# Mutating a nanobody against 5-carboxymethyl-2-hydroxymuconate isomerase

The target is 5-carboxymethyl-2-hydroxymuconate isomerase from Budvicia aquatica.

Target sequence: MPHIHISFTPNLPAQDNLETFALNLHHAISPVVASGVENFKSYILPLNRIVFGSNDKEKALLRIDIRMYAGRSDEVKQQVAEIIINEAKKLFTDASCTTPTEISVEVRDIEKENSHSALIND

Starting nanobody, numbered sequentially along the chain: EVQLVESGGGLVQPGGSLRLSCAASGGISSKSWMGWFRQAPGKEREFVAAIILKTGYKAYADSVKGRFTISADNSKNTAYLQMNSLKPEDTAVYYCAKNGKSGDVDWGQGTLVTVSS

The two are predicted to dock like this:
């Protein structure tokens, strides 16, 4: 059951496109991890503030954390990270996107026995 | 209930080509993917290629980019894998797969591809 947390700073260019970005990730990642598309959930999380290092330069951050059930190889996890980076870069191809932006990606495991869910009114 | 039937495997020399086919019997959702995985002896099953049927978006493992091409014929519920410039390390059982019900994956029985001199 993949969960994707998409955190971004208020100055992120192209932030109106993050819902489409999330849907693109669902489609691109699902076959690579051998999971159905409907298992994917993305959470778009606006951040109020950010502090970078010594806090002396303005830049934007797009942070993507994906969590998937354990058992996938390092090669699969690296491929997932590469997909996310490449899809994220597409957000900023417009020449009007000039704010320095850091894209950061982490791929994590979920222990299946610690994950529980229920459907309401199903 | 959905059956995936692979065909097109065989023995081929290095540098040769094969085309794999996978027919699905139960119809395919336009939002689902079809794809190919492979498993060499003593190794884990690995992703090879997939296509999103609605959008035509295609994904490939790095080891096959530029050599393999995935396509689909939605009217026939069939996906194809054109494998060119085959190498001995491509030797494996190739499994067709699709996005199944409730997030499961449906698997075919596999077709053997052997690349050897």
């Amino acid at each position: 059951m993949p969960h994707i947390h998409i955190s971004f700073t208020p100055n992120l260019p192209a932030q109106d496109n993050l819902e489409t970005f999330a849907l693109n990730l669902h489609h691109a990642i699902s076959p690579v991890v051998a999971s159905g598309v409907e298992n994917f959930k993305s959470y778009i999380l606006p951040l109020n503030r950010i502090v970078f290092g010594s806090n002396d330069k303005e830049k934007a951050l797009l942070r993507i954390d994906i969590r998937m059930y354990a058992g996938r190889s390092d090669e699969v996890k690296q491929q997932v990270a590469e997909i996310i980076i490449n899809e994220a870069k597409k957000l900023f191809t417009d020449a009007s996107c000039t704010t320095p932006t850091e894209i950061s990606v982490e791929v994590r495991d979920i222990e299946k026995e610690n994950s529980h869910s229920a459907l309401i009114n199903d | 209930e959905v059956q995936l039937v692979e065909s097109g495997g065989g023995l081929v020399q290095p540098g040769g080509s094969l085309r794999l086919s996978c027919a699905a019997s139960g119809g395919i959702s336009s939002k689902s993917w079809m794809g190919w995985f492979r498993q060499a002896p003593g190794k884990e099953r690995e992703f090879v290629a997939a296509i999103i049927l609605k959008t035509g978006y295609k994904a490939y493992a790095d080891s096959v980019k530029g050599r393999f091409t995935i396509s689909a014929d939605n009217s026939k519920n069939t996906a194809y894998l054109q494998m060119n410039s085959l190498k001995p390390e491509d030797t494996a059982v190739y499994y067709c797969a699709k996005n199944g019900k409730s997030g499961d994956v449906d698997w075919g029985q596999g077709t053997l591809v052997t690349v050897s001199s």

Every structure and binding outcome described here is a computational prediction, not a measurement.

## Step 1

Problem: The binder's Gly100 and Ser102, in CDR3, both graze target Glu38, and Ser102 also brushes Asn39. What does G100H + S102N do?

Solution: Predicted binding is reduced, so the starting sequence remains the working design. The variant has no reliable pose, leaving no new contacts to explain the loss.

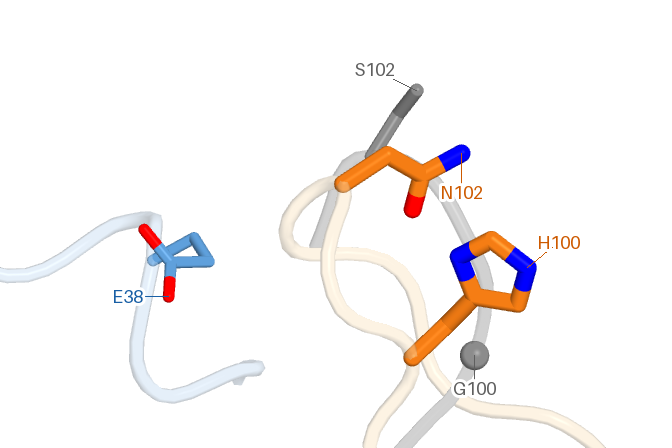
G100H + S102N near target Glu38, with old side chains gray, new ones orange and target residues blue. Dashes in these pictures mark polar contacts in a single prediction; only those that persist from model to model count as bonds in the text.

## Step 2

Problem: In the binder, CDR2 Tyr57 rests on target Ala28, while the CDR3 Gly103 backbone hydrogen-bonds to target Gly36, Glu38 and Asn39. How does Y57L + G103Q fare?

Solution: The predicted effect is negative, and the placement is uncertain. Glycine allows a close backbone approach that glutamine may obstruct, though losing the tyrosine ring could also matter.

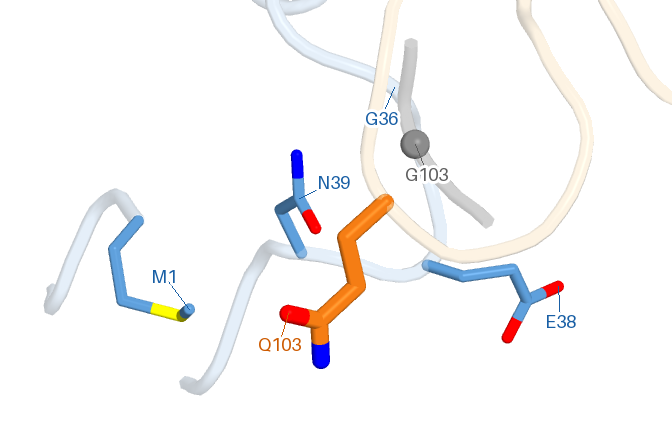
G103Q with target Met1, Gly36, Glu38 and Asn39.

## Step 3

Problem: Binder Asn99, in CDR3, lies against target Gly36 and hydrogen-bonds to Glu38 and the Val37 backbone. Gly103 bonds to the same stretch. What follows from N99D + G103F?

Solution: Predicted binding is reduced, with no dependable pose. A phenyl ring at 103 may crowd the backbone pairing, but its effect cannot be separated from that of Asp99.

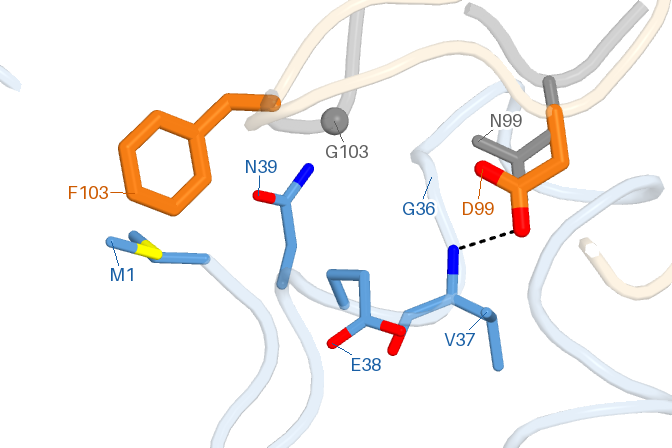
N99D + G103F with target Met1 and Gly36 through Asn39.

## Step 4

Problem: Binder Gly100 and Ser102 make only glancing contact with target Glu38. What happens with G100Y + S102D?

Solution: The pair has a negative predicted effect, and no convincing complex forms. Asp102 might repel target Glu38, although that would not explain why neutral Asn102 also accompanies a loss.

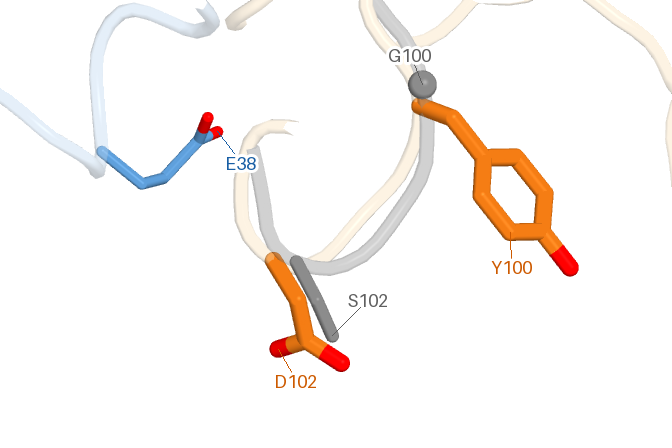
G100Y + S102D beside target Glu38.

## Step 5

Problem: Binder Asn99 contacts target Gly36, Val37 and Glu38, and Ser102 skims Glu38 and Asn39. What is expected of N99A + S102D?

Solution: Predicted binding is reduced and the pose is unresolved. Alanine's side chain cannot hydrogen-bond, which may matter, but Asp102 is common to this loss and the previous one.

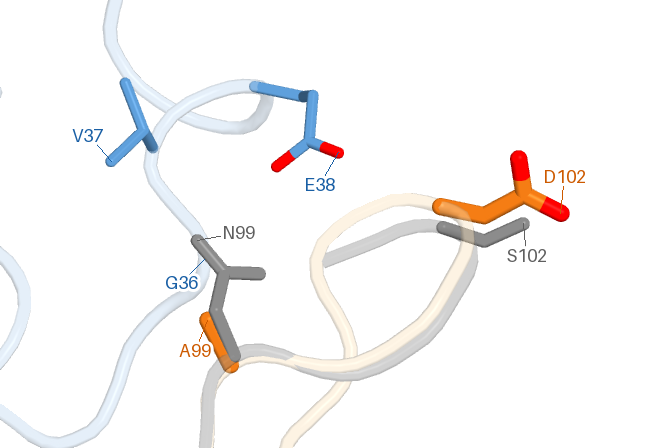
N99A + S102D with target Gly36, Val37 and Glu38.

## Step 6

Problem: Binder Asn99 bonds to target Val37 and Glu38, while Ser102 lies lightly by Glu38 and Asn39. How does N99H + S102L compare?

Solution: The predicted effect is negative, without a trustworthy pose. Histidine can hydrogen-bond, but its rigid ring may not fit where the amide does. Leu102 could contribute too.

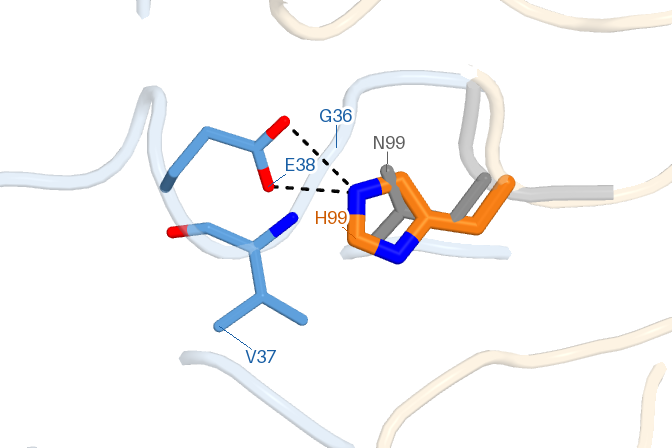
N99H with target Gly36, Val37 and Glu38.

## Step 7

Problem: Binder Ile52, in CDR2, sits against target His27, and Ser102 grazes Glu38 and Asn39. What does I52Y + S102R do?

Solution: Predicted binding is essentially unchanged, and neither mutation is kept. Tyr52 still rests on His27, and Arg102 forms a salt bridge with the target's terminal Asp122. Meanwhile, binder Trp33 loses its hydrogen bond to the target Ser35 backbone, so gain and loss may cancel.

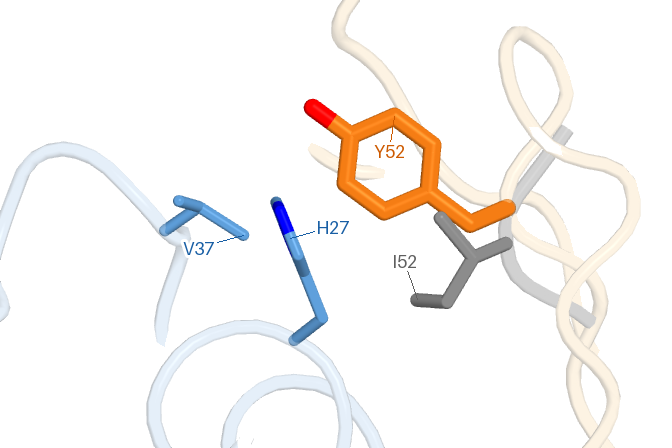
I52Y with target His27 and Val37.

## Step 8

Problem: Binder Trp33, in CDR1, covers target Ser30, Pro31 and Ala34 and bonds to the Ser35 backbone. Ser102 brushes Glu38 and Asn39. What comes of W33L + S102H?

Solution: Predicted binding is reduced, and the variant finds no firm placement. Leucine is hydrophobic but lacks the indole's broad face and hydrogen-bond donor, a plausible cause alongside any effect of His102.

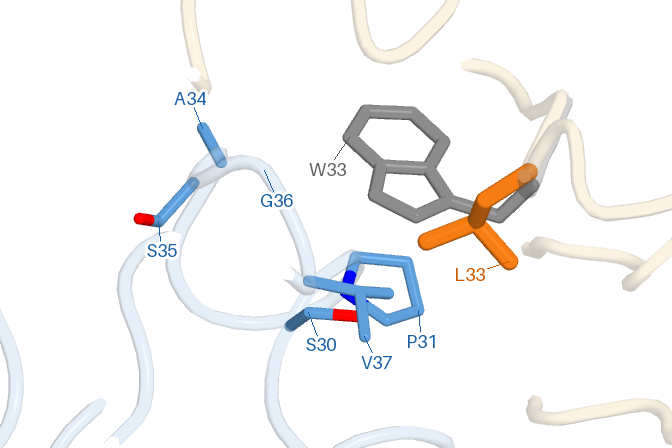
W33L overlaid on the working design's pose, with target Ser30, Pro31 and Ala34 through Val37.

## Step 9

Problem: Binder Trp33 spans target Ser30, Pro31 and Ala34, and Tyr57 leans on Ala28. How does W33D + Y57R fare?

Solution: The predicted effect is negative, with the pose in doubt. Both aromatic rings give way to charged groups, which probably suit these largely nonpolar contacts poorly.

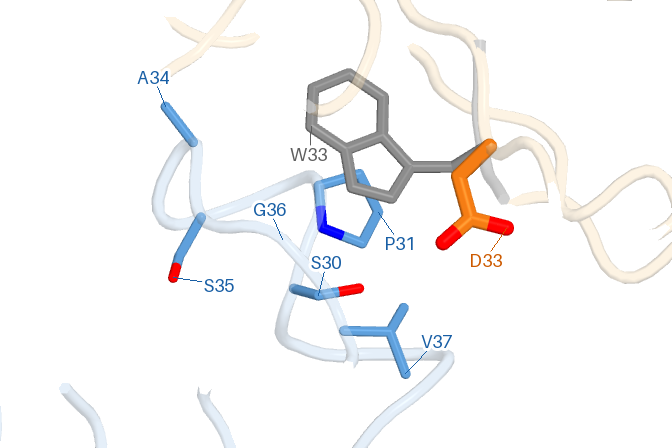
W33D overlaid on the working design's pose, with target Ser30, Pro31 and Ala34 through Val37.

## Step 10

Problem: In the binder's CDR1, Lys31 just reaches target His27, and Ser32 has no lasting target contact. What does K31T + S32G do?

Solution: Predicted binding is improved, and this variant becomes the working design. Thr31 grazes target Val37, while Gly32 makes no steady contact. Such light contact does not explain the gain. A shorter side chain and a more flexible backbone may help the loop settle beside Trp33.

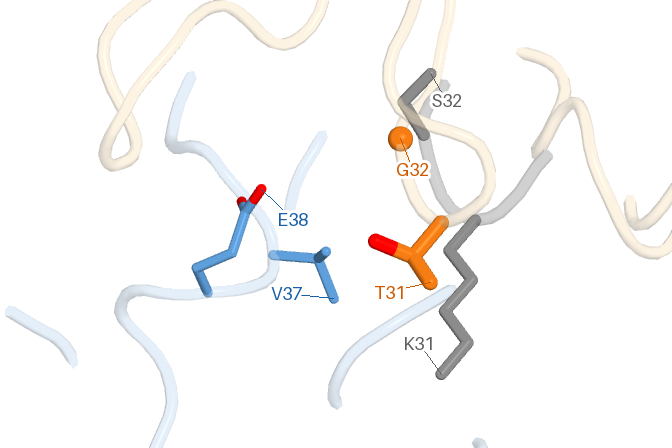
K31T + S32G with target Val37 and Glu38.

## Step 11

Problem: Binder Thr31 now skims target Val37, and Gly100 skims Glu38. What is expected of T31F + G100Y?

Solution: Predicted binding is sharply reduced, and no credible pose emerges. The ring at 31 may be too bulky, though Tyr100 also accompanies the loss in step 4.

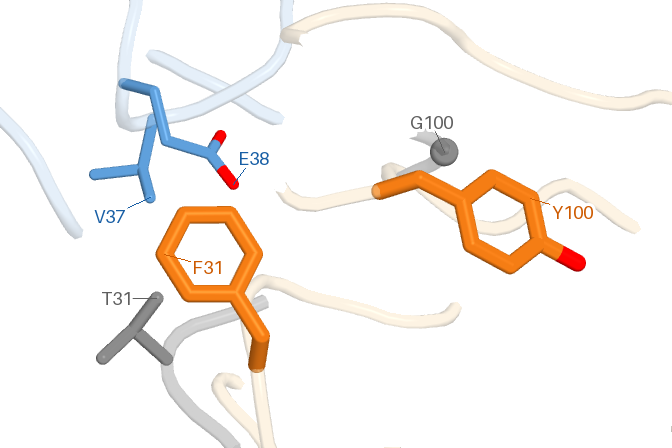
T31F + G100Y overlaid on the working design's pose, with target Val37 and Glu38.

## Step 12

Problem: Binder Trp33 covers target Ser30, Pro31 and Ala34 and bonds to Ser35. Tyr57 touches Ala28 and now hydrogen-bonds to target Glu87. What follows from W33N + Y57I?

Solution: The predicted effect is strongly negative, and the complex is poorly defined. Asparagine offers a donor but little surface, and isoleucine has no hydroxyl for Glu87. Either shortfall could be responsible.

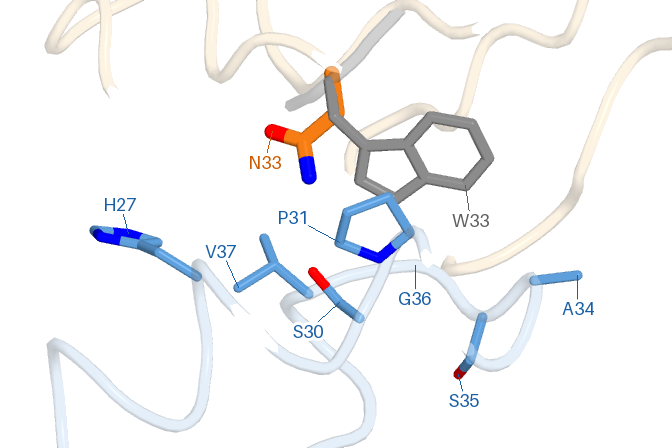
W33N overlaid on the working design's pose, with target His27, Ser30, Pro31 and Ala34 through Val37.

## Step 13

Problem: Binder Tyr57 meets target Ala28 and Glu87, and the Gly103 backbone bonds to Gly36 and Asn39. How does Y57K + G103Y compare?

Solution: Predicted binding is greatly reduced, with no reliable placement. As with glutamine and phenylalanine, a side chain at 103 may block the backbone's approach. Lysine could in principle pair with Glu87, but it gives up the ring at 57.

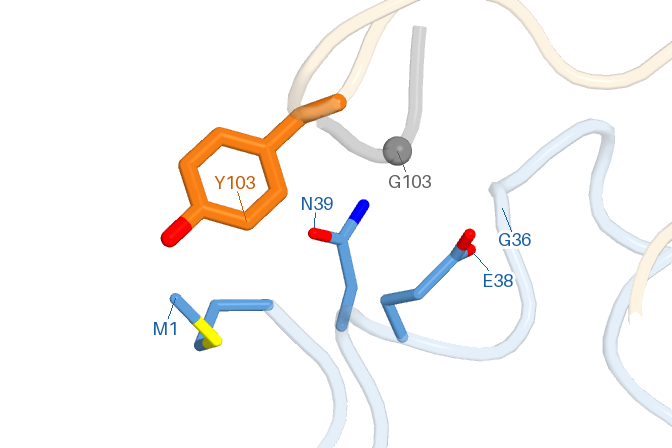
G103Y overlaid on the working design's pose, with target Met1, Gly36, Glu38 and Asn39.

## Step 14

Problem: Binder Thr31 and Gly100 lightly touch target Val37 and Glu38, respectively. What happens with T31W + G100K?

Solution: The pair has a large negative predicted effect. Lysine would complement Glu38 in charge, but no dependable pose supports that pairing. Together with step 11, this suggests limited room for a ring at 31, although both variants also alter position 100.

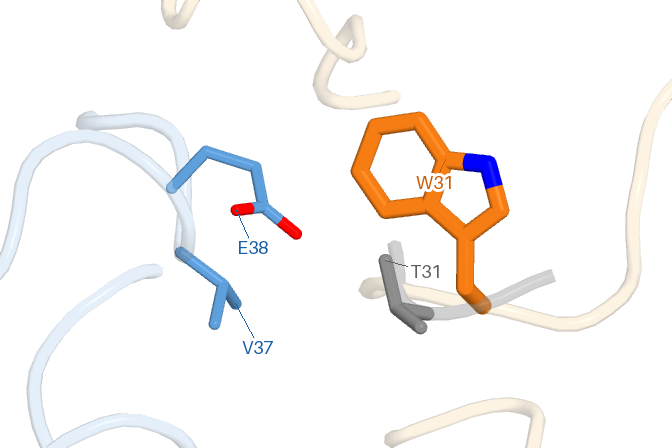
T31W with target Val37 and Glu38.

## Step 15

Problem: Binder Trp33 lies over target Ser30, Pro31 and Ala34 and bonds to Ser35, while CDR3 Val105 nestles against Ala34 and Ser35. What does W33Y + V105T do?

Solution: Predicted binding is much reduced, and the pose is uncertain despite the conservative substitutions. Tyrosine may not reproduce the indole's coverage and donor geometry, and threonine adds polarity beside target Ala34.

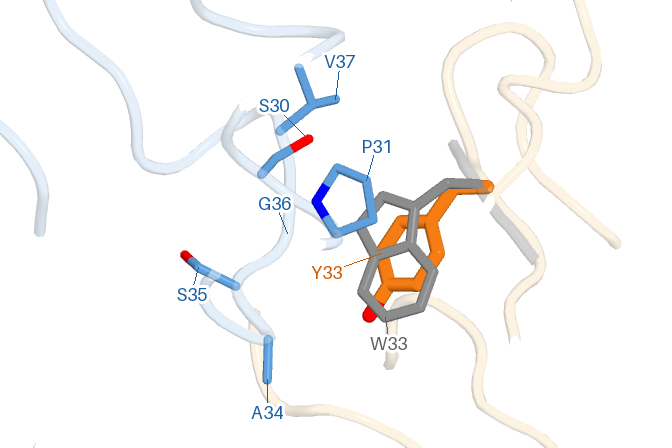
W33Y overlaid on the working design's pose, with target Ser30, Pro31 and Ala34 through Val37.

## Step 16

Problem: The binder's own Ser30, in CDR1, has no steady target contact, and Ile52 rests on target His27. How does S30R + I52Y fare?

Solution: The predicted effect is positive, and both mutations join the working design. Arg30 makes no lasting contact, but Tyr52 presses against target His27 and Pro31 and hydrogen-bonds to the His27 backbone. Binder Trp33 trades its bond to target Ser35 for one to target Ser30. The binder also loses the contacts of Tyr57 with Ala28 and Val105 with Ala34.

Tyrosine's ring and hydroxyl plausibly fit this helix better than isoleucine. However, step 7 includes the same mutation without a gain, so the surrounding sequence appears to matter.

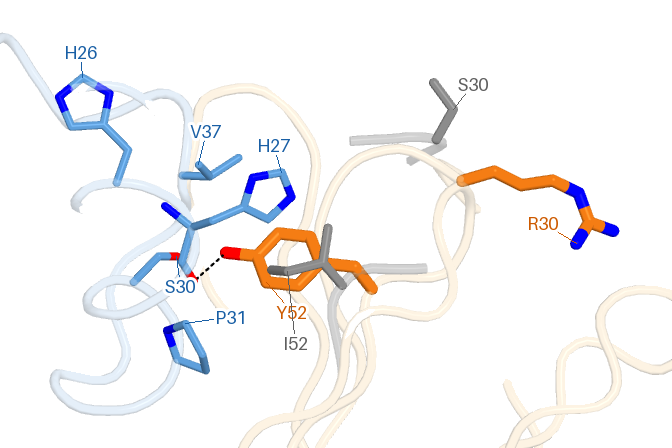
S30R + I52Y with target His26, His27, Ser30, Pro31 and Val37.

## Step 17

Problem: Binder Asn99 lies against target Gly36 and bonds to Glu38 and the Val37 backbone, while Gly100 grazes Glu38. What is expected of N99E + G100R?

Solution: Predicted binding is improved, and the working design takes both mutations. Glu99 keeps the Gly36 contact and Val37 bond but not the Glu38 bond, and Arg100 has no steady target contact. Elsewhere, binder Tyr57 gains contact with target His27, the Tyr60 backbone bonds to Gln79, and Val105 leaves Ser35.

The local contacts do not explain the gain. Glutamate's longer reach may let the binder reseat slightly, with arginine offsetting its charge, but neither mutation is tested alone.

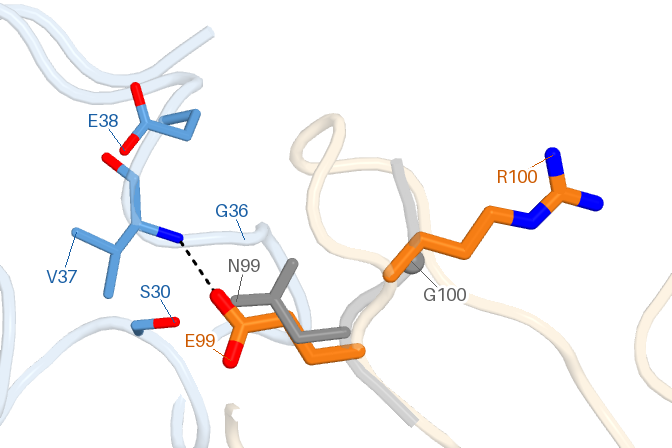
N99E + G100R with target Ser30, Gly36, Val37 and Glu38.

## The resulting design

The best design carries S30R + K31T + S32G + I52Y + N99E + G100R. Its predicted binding is greatly improved over the start, and its interface is modelled with confidence.

Final sequence: EVQLVESGGGLVQPGGSLRLSCAASGGISRTGWMGWFRQAPGKEREFVAAIYLKTGYKAYADSVKGRFTISADNSKNTAYLQMNSLKPEDTAVYYCAKERKSGDVDWGQGTLVTVSS

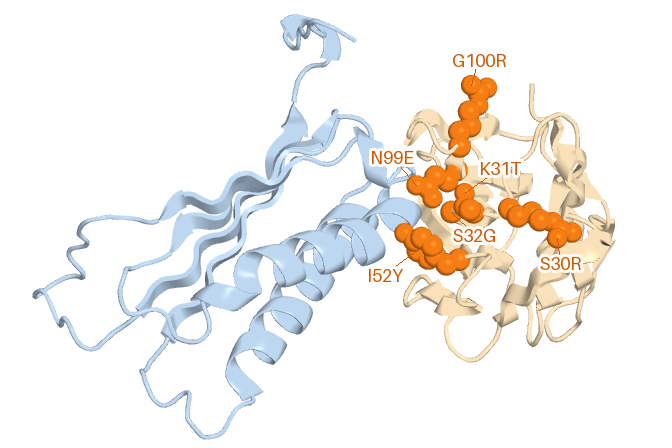
The whole complex, with the target pale blue, the binder pale orange and the side chains that differ from the start as orange spheres.

## What the predictions favor for this target

The predictions favor aromatic coverage of the target surface from His27 to Ala34. Binder Trp33 spans target Ser30, Pro31 and Ala34 and hydrogen-bonds to Ser30. Tyr52 supplies a ring and a hydrogen bond at His27, with Tyr57 alongside. The binder's framework adds nonpolar contact through Phe37 and Trp107 on Ala34 and Phe47 on Pro31 and Val32, while CDR2 Ala50 meets Pro31.

Along target Gly36 to Asn39, the predictions favor hydrogen bonds involving the backbone. These come from glycine at binder position 103 and a polar side chain at 99 that reaches Val37, either asparagine or glutamate paired with Arg100. The bond from 99 to Glu38 appears dispensable. The binder's Tyr60 backbone also bonds to target Gln79, while its Asp62 remains near the like-charged Glu82, an untested possible weakness.

The predictions argue against replacing binder Trp33, Tyr57 or Gly103, and against large rings at 31, where threonine followed by Gly32 does well. Positions 100 and 102 each accept arginine in one setting, although all other substitutions there accompany losses. Because every mutation is made as part of a pair, these preferences for individual positions remain inferences.